The nanobody in this series covers a sheet of beta strands and the side of a neighbouring helix on a heavy metal-binding domain-containing protein from Limosilactobacillus. The strands offer hydrophobic and aromatic side chains among polar ones, while the helix carries positive charge. Every structure and outcome here is computed, and none has been checked by experiment.

Target sequence: MEAVDEITLTTTEKIPENDYRIIGLVFGTATGEEKASAHEQAIKVLRDKAKRVGADVVVAMRFESTSSIVTAYGTAVKIVK

Starting nanobody: QVQLVESGGGLVQAGGSLRLSCAASGSTLSGYAFGWYRQAPGKQRELVAAIMASGSTKYGDFVKGRFTISRGNAKNTVYLQMNSLSVEDTAVYYCAAVLDSDDDPQQYYWGQGTQVTVSS

In silico complex, binder last:
């Protein structure tokens, strides 16, 4: 799999290309006793959901953890040339 | 299915406060995540705050503790309390919703927006 095919995740609201269309809020949730594994799983779910809605990038990506749940979330966007 | 109507926007002086409301109608909304986005002229729309179905809240970095997202008791209304407003907060504010589920196709709902204008 080439890196170009993966959904880009960034913690900032800006990307080098200034032209993009907002799709909406996207998130991935994982449960688990191992927090590091749950974070990785939450990211995988987030990427999958972003891909399904046609996104190129998830901007302003963050994590939120509660006792046994990790959520990765952000704004899915589509780059427009 | 879900319809969102924002209200509470208007003109406010810098340093002031404003409370935005988003009334949601349609089916049961307890499983939905909600967000407030804003768009200033010439800028990209950006996340202001989100509230998950779990009740967890998230905020954009620029909020710096000034805004609070919450749900009403009936869970059909989402609020954004905005304090210590500055000119940089001038924007159209949009309510957005998405079902918080892994099983369904994600469908996004957007309101038409409410204008917030902060004067110096």
């Amino acid at each position: 799999m080439e890196a170009v095919d993966e959904i880009t995740l960034t913690t900032t609201e800006k990307i080098p290309e200034n032209d993009y269309r907002i799709i909406g809020l996207v998130f991935g949730t994982a449960t688990g006793e191992e927090k590091a594994s749950a974070h990785e799983q939450a990211i995988k779910v987030l990427r999958d959901k972003a891909k399904r809605v046609g996104a190129d990038v998830v901007v302003a990506m963050r994590f939120e953890s509660t006792s046994s749940i990790v959520t990765a979330y952000g704004t899915a966007v589509k780059i427009v040339k | 299915q879900v319809q969102l109507v924002e209200s509470g926007g208007g003109l406010v002086q810098a340093g002031g406060s404003l409370r935005l409301s988003c009334a949601a109608s349609g089916s049961t909304l307890s499983g939905y995540a909600f967000g407030w986005y804003r768009q200033a002229p010439g800028k990209q729309r950006e996340l202001v705050a989100a509230i998950m179905a779990s009740g967890s809240t998230k905020y954009g970095d620029f909020v710096k503790g000034r805004f609070t997202i919450s749900r009403g008791n009936a869970k059909n209304t989402v609020y954004l309390q905005m304090n210590s407003l500055s000119v940089e907060d001038t924007a159209v504010y949009y309510c957005a919703a998405v079902l918080d589920s892994d099983d369904d196709p994600q469908q996004y709902y957007w309101g038409q927006g409410t204008q917030v204008t902060v004067s110096s």

At the start, the binder's framework and second binding loop, CDR2, lie against the strands, while its third loop, CDR3, also reaches the helix. Each candidate mutates the best nanobody so far, called the parent, and is compared with it.

## Candidate 1

What does Y108R do by replacing an aromatic ring in CDR3 with a positive charge?

Result: It is predicted to be damaging. The binder's Tyr108 rests against target Ile23, Gly24, Leu25 and Val53 and hydrogen bonds to the Leu25 backbone. Arginine probably suits this greasy patch poorly, but the mutant cannot be placed reliably, so its contacts are unknown.

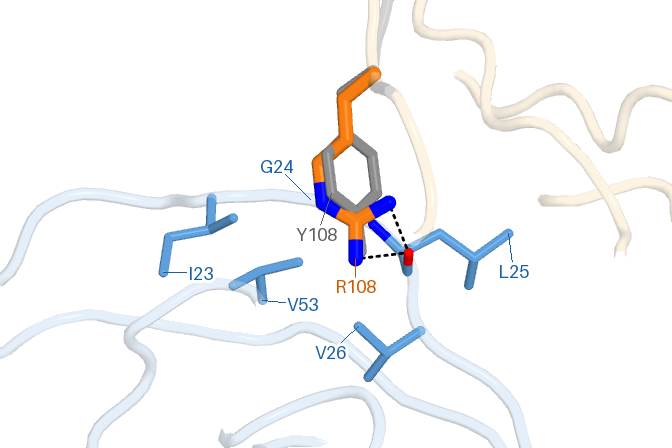
Y108R beside target Ile23, Leu25 and Val53, with the old side chain gray, the new one orange and target residues blue. Only one of the repeated predictions is pictured each time, with dashes for its possible hydrogen bonds; the description keeps to bonds found in a majority of the models.

## Candidate 2

How does CDR2 respond to S56R + K58I?

Result: This is a large predicted gain, and it becomes the parent. Where Ser56 only grazes target Glu64, Arg56 reaches Ile69 and hydrogen bonds to Thr71. Ile58 gives up lysine's salt bridge with target Glu64 but still lies against Glu64 and Tyr73, and the binder's Met52 now touches target Thr71. Longer reach at 56 and a nonpolar surface at 58 may both contribute.

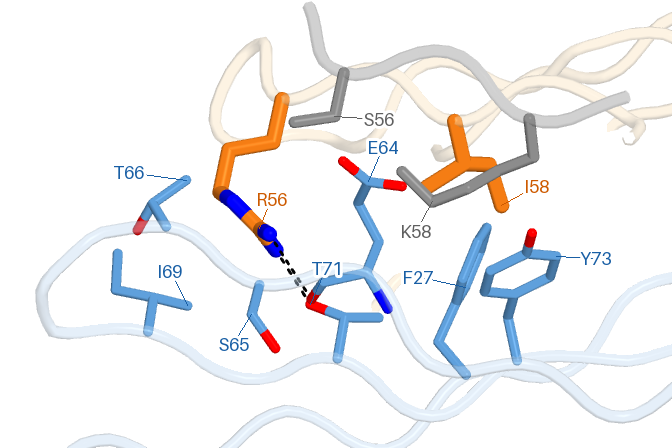
S56R + K58I near target Glu64, Ile69, Thr71 and Tyr73.

## Candidate 3

What if R56S + Y108F restores the serine and removes the tyrosine's hydroxyl?

Result: The candidate is a far poorer predicted binder. Ser56 has no stable partner on the target. Phe108 covers the same target patch as tyrosine but cannot hydrogen bond to the Leu25 backbone. Either loss could be responsible.

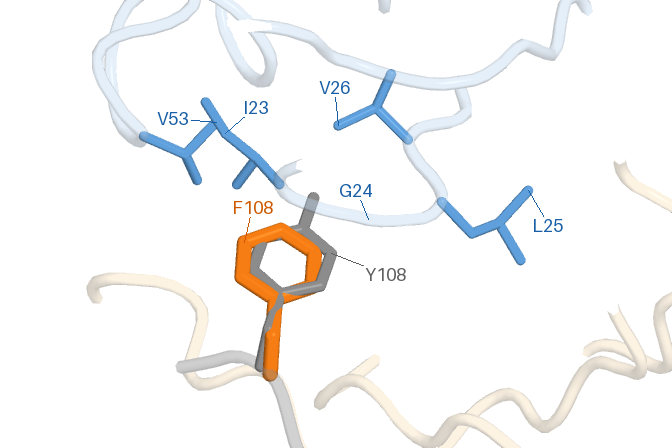
Y108F beside target Ile23, Gly24, Leu25 and Val53.

## Candidate 4

What comes of removing two charges with R56L + D104N?

Result: The pair is predicted to be tolerated, with no clear change, so the parent stays. Leu56 touches target Thr71 without arginine's hydrogen bond or its reach to Ile69, suggesting that nonpolar contact can suffice here. Binder residue 104 only brushes target Arg52 in either form.

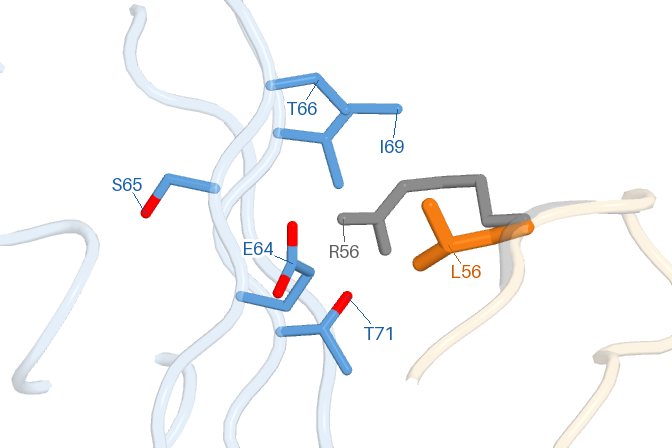
R56L near target Glu64, Ile69 and Thr71.

## Candidate 5

How does a negative charge fare in Y108E?

Result: It is predicted to be very harmful. Of tyrosine's target partners, Glu108 keeps only Ile23. Other contacts go too, including the salt bridge from binder Asp102 to target Lys49. A carboxylate is costly to bury and seems a poor match for this hydrophobic patch.

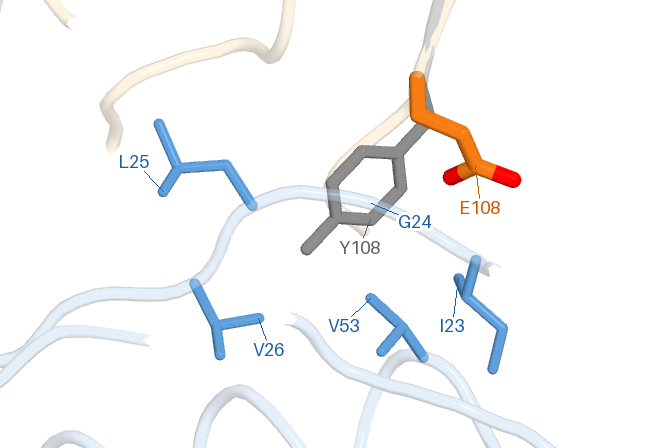
Y108E beside target Ile23, Leu25 and Val53.

## Candidate 6

What happens when I58F exchanges a branched side chain in CDR2 for a ring?

Result: The mutation is predicted to be advantageous and is carried forward. Phe58 keeps target Glu64 and Tyr73 as neighbours and adds Phe27 and Thr71. The broad ring probably fills this partly aromatic site better, outweighing the lost contacts of binder Met52 with target Thr71 and binder Arg56 with target Ile69.

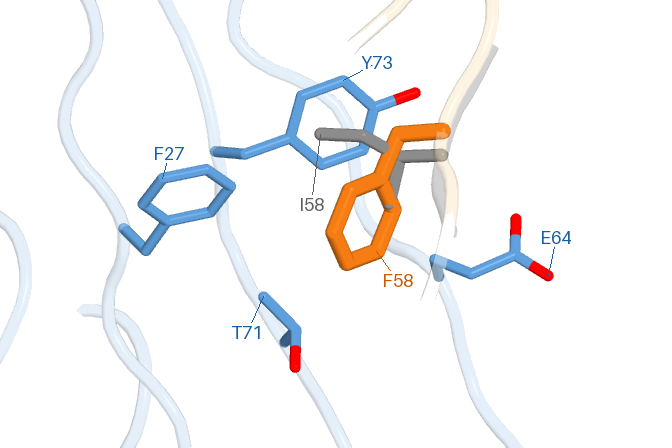
I58F among target Phe27, Glu64, Thr71 and Tyr73.

## Candidate 7

Does removing a CDR3 charge with D103T matter?

Result: It is predicted to be harmless but brings no clear gain, and is not kept. In this parent, Asp103 makes no lasting contact, and threonine only skims target Arg52, so there seems little to lose.

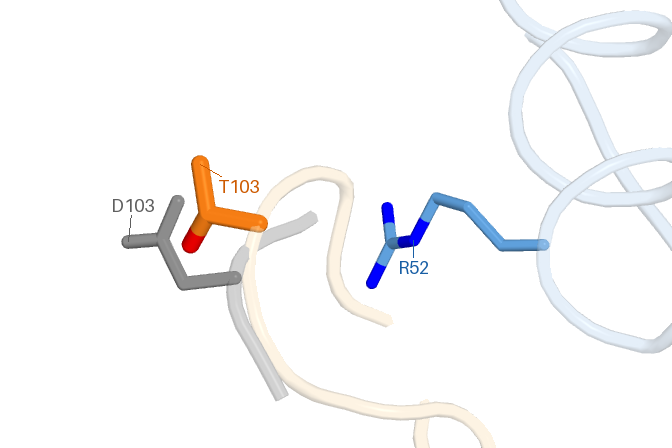
D103T near target Arg52.

## Candidate 8

What follows when F58K + V98Y returns lysine to CDR2 and enlarges a CDR3 residue?

Result: The predicted loss is large. The Phe58 ring is gone, and a bulky tyrosine replaces Val98, which lightly touches target Leu25. With no dependable model of the mutant complex, contacts cannot show which change is responsible.

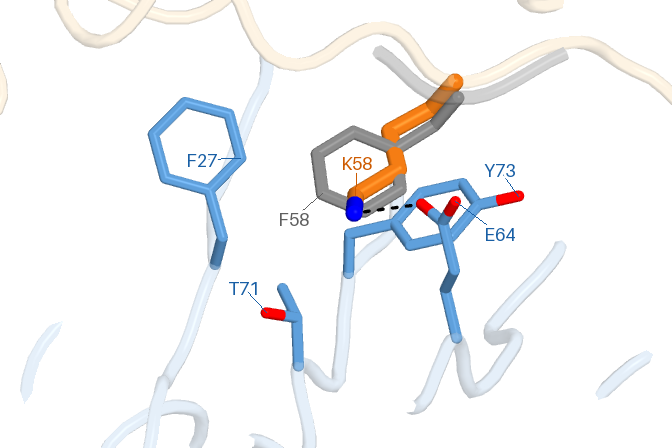
F58K near target Phe27, Glu64, Thr71 and Tyr73.

## Candidate 9

How does F58Y + Y108V fare, adding a hydroxyl to one ring and removing another ring?

Result: It is far inferior by the score. Tyr58 keeps phenylalanine's contacts and hydrogen bonds to target Thr71, but binder Arg56 loses its bond to the target's Glu64 backbone. The short Val108 still meets target Ile23 and Gly24 but misses Leu25 and Val53. Both sites may share the cost.

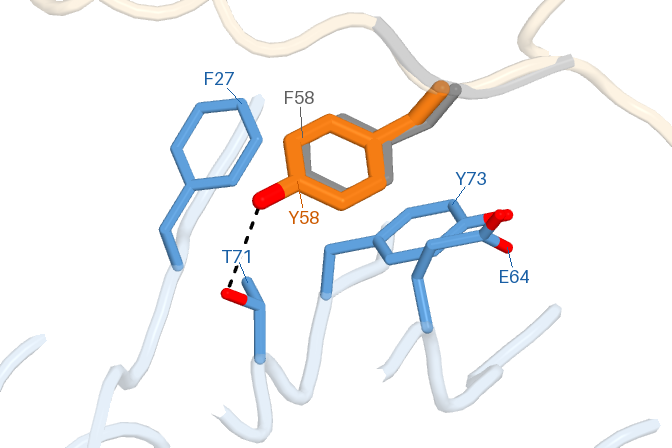
F58Y among target Phe27, Glu64, Thr71 and Tyr73.

## Candidate 10

What does D100E + D102S do where CDR3 faces the helix?

Result: It gives a better predicted binder, the new parent. Asp100 has no steady partner, whereas Glu100 and Ser102 both form backbone hydrogen bonds with target Lys49. Asp102's salt bridge to that lysine and backbone bond with target Arg52 disappear, but binder Asp103 takes over the bridge and settles against Arg52. The loop appears to fit the helix better, though neither mutation can be credited alone.

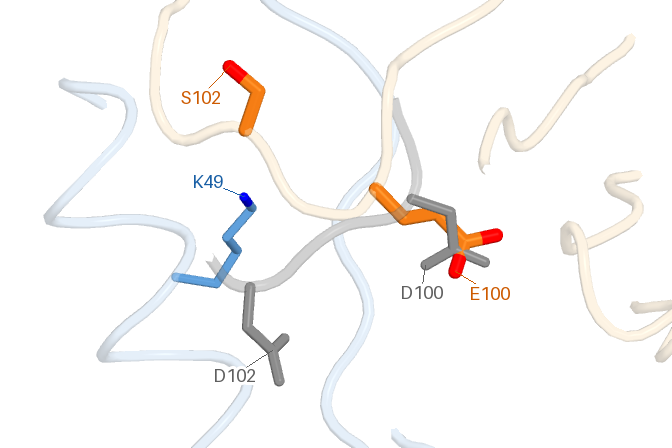
D100E + D102S near target Lys49, with the old binder laid onto the new pose.

## Candidate 11

What if R56F + Y108K puts a ring in CDR2 and a charge in CDR3?

Result: The pair is predicted to be severely damaging. Phe56 touches target Ile69 but lacks arginine's hydrogen bonds to Thr71 and the Glu64 backbone. Lys108 retains only target Ile23, whose backbone loses its bond to binder Trp110. This echoes the other charged residues at 108, although position 56 may contribute.

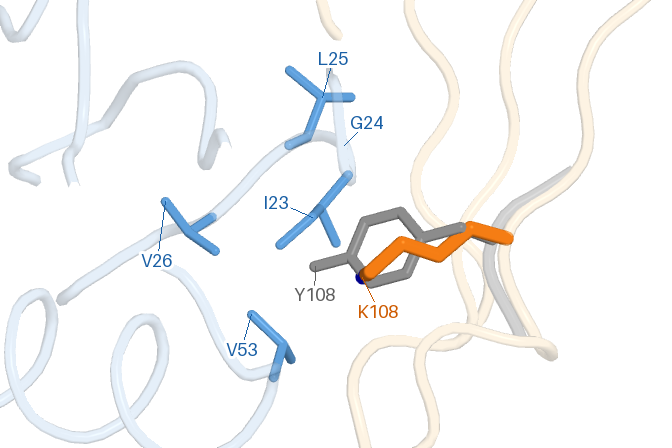
Y108K beside target Ile23, Leu25 and Val53.

## Candidate 12

How does CDR3 take the hydrophobic pair S101W + Y108M?

Result: This is a predicted loss. Trp101, like serine, hardly reaches target Lys49. Met108 lies against target Ile22, Ile23 and Gly24, giving up Leu25, Val53 and the backbone hydrogen bond. The contacts point toward position 108, though it is not changed alone.

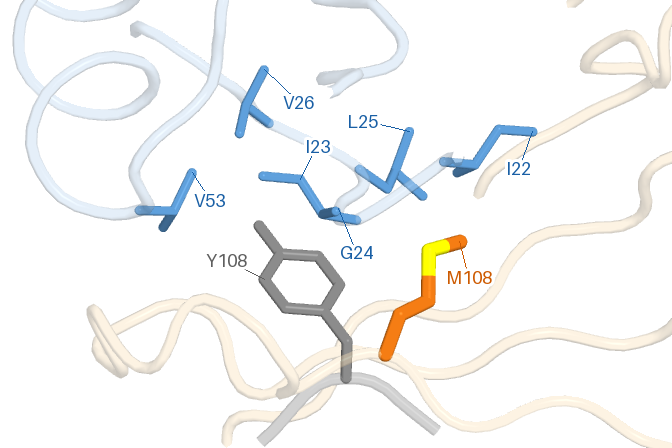
Y108M beside target Ile22, Ile23, Gly24 and Leu25.

## Candidate 13

What is the effect of adding nonpolar bulk to both loops with A50I + D103F?

Result: The candidate is a much poorer predicted binder. Phe103 leans on target Lys49 and Arg52 but cannot form aspartate's salt bridges with them. Ile50 keeps target Leu25 and adds Tyr73, while binder Phe58 loses target Phe27. Lost charge pairing and crowding in CDR2 are both plausible causes.

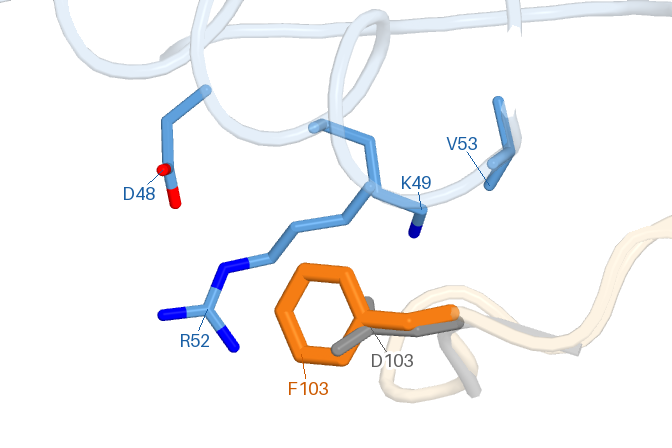
D103F near target Asp48, Lys49, Arg52 and Val53.

## Candidate 14

How do the adjacent CDR2 mutations F58I + Y59W compare with the parent?

Result: They are greatly inferior by the score. Ile58 loses target Phe27 and Thr71, consistent with the earlier comparison of these side chains. Trp59 preserves the backbone hydrogen bond with target Tyr73, but binder Tyr37 and Ala50 both part from target Leu25, suggesting a wider disturbance.

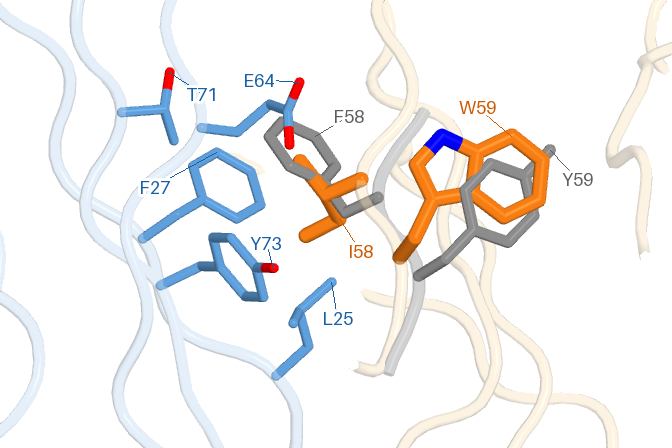
F58I + Y59W near target Leu25, Phe27, Thr71 and Tyr73.

## Candidate 15

What does F58Y do by itself?

Result: It is predicted to be harmful. The ring keeps its neighbours and gains a hydrogen bond to target Thr71, while binder Arg56 loses its bonds to that threonine and the target's Glu64 backbone. The hydroxyl may compete with arginine, so a new hydrogen bond need not be a net benefit.

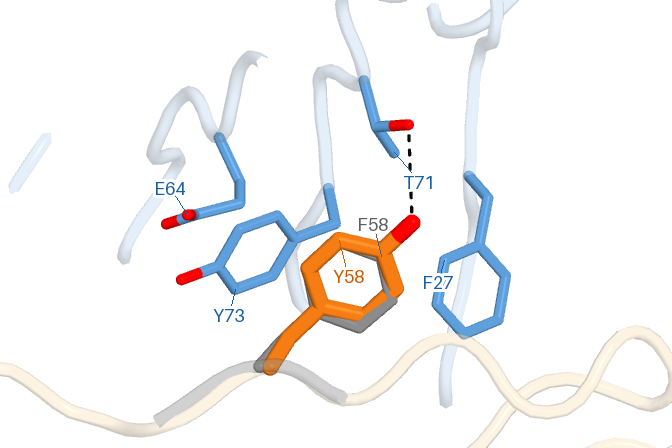
F58Y beside target Phe27, Glu64, Thr71 and Tyr73.

## Candidate 16

What happens when R56S + F58W shrinks one CDR2 side chain and enlarges another?

Result: A large predicted loss follows, and the binder shifts on the target. Trp58 keeps target Tyr73 but otherwise moves to Glu13, Ala60 and Arg62. Ser56 bonds to target Glu64 without reaching Thr71, and binder Tyr37 and Leu47 leave target Leu25. Tryptophan may be too large for the site, though its effect is not isolated.

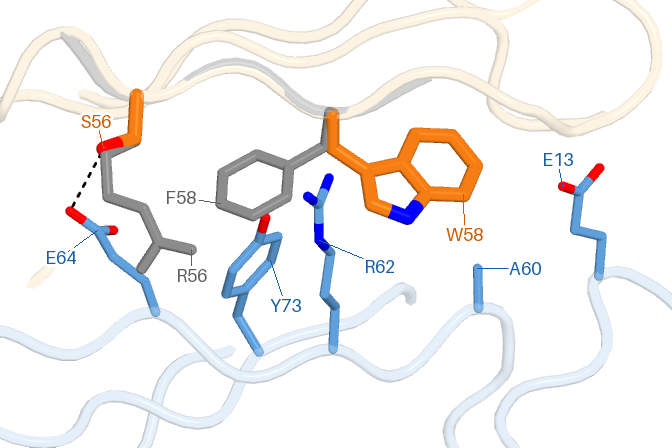
R56S + F58W near target Glu13, Arg62, Glu64 and Tyr73, with the old binder laid onto the new pose.

## Candidate 17

What comes of F58A + D103E, which removes a ring and lengthens an acid?

Result: The combination is predicted to be strongly damaging. Ala58 touches only target Tyr73, which loses its backbone hydrogen bond with binder Tyr59. Glu103 pairs with target Arg52 but no longer with Lys49. The vacated ring site and the missing salt bridge could each matter.

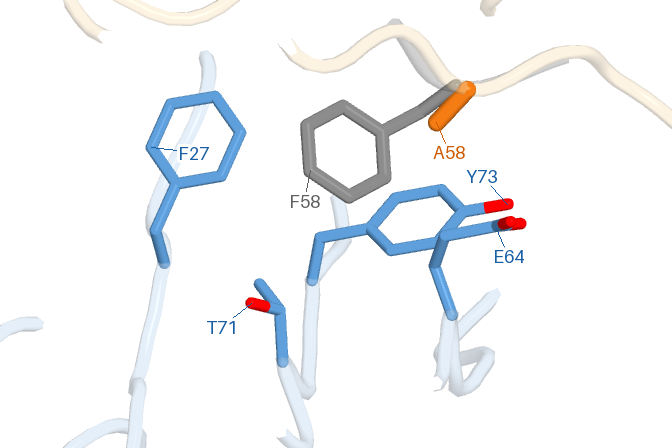
F58A among target Phe27, Glu64, Thr71 and Tyr73.

## What the target wants

The best design is candidate 10, a far better predicted binder than the start, with a confidently modelled interface. Relative to the start it carries S56R + K58F + D100E + D102S.

Final sequence: QVQLVESGGGLVQAGGSLRLSCAASGSTLSGYAFGWYRQAPGKQRELVAAIMASGRTFYGDFVKGRFTISRGNAKNTVYLQMNSLSVEDTAVYYCAAVLESSDDPQQYYWGQGTQVTVSS

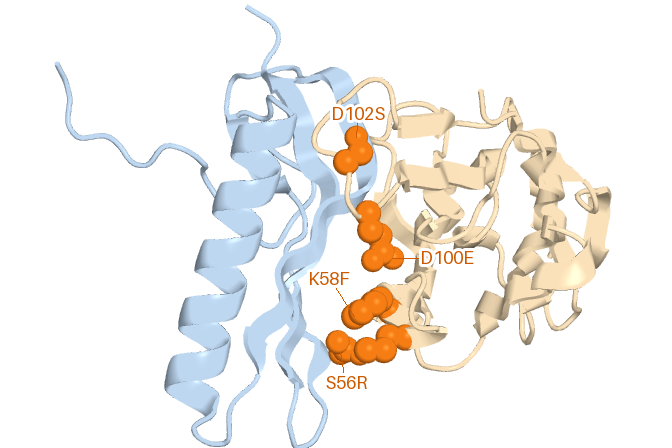
The final complex, with the target pale blue, the binder pale orange and side chains that differ from the start as orange spheres.

The predictions favor two aromatic anchors on the binder. Tyr108 covers target Ile23, Gly24, Leu25 and Val53 while bonding to the backbone, and Phe58 fits among target Phe27, Glu64, Thr71 and Tyr73. Beside it, binder Arg56 supplies hydrogen bonds, although leucine is tolerated in an earlier parent. The binder's Tyr37, Leu47 and Trp110 also cover the strands but are never varied.

At the helix, the favored CDR3 combines Glu100 and Ser102 with an aspartate at 103 that pairs with target Lys49 and Arg52. That aspartate is dispensable before its neighbours change, so its value probably depends on the surrounding loop. The predictions argue against charge at 108, and every candidate replacing that tyrosine fares worse. At 58 they favor phenylalanine's plain ring over the smaller isoleucine or an added hydroxyl.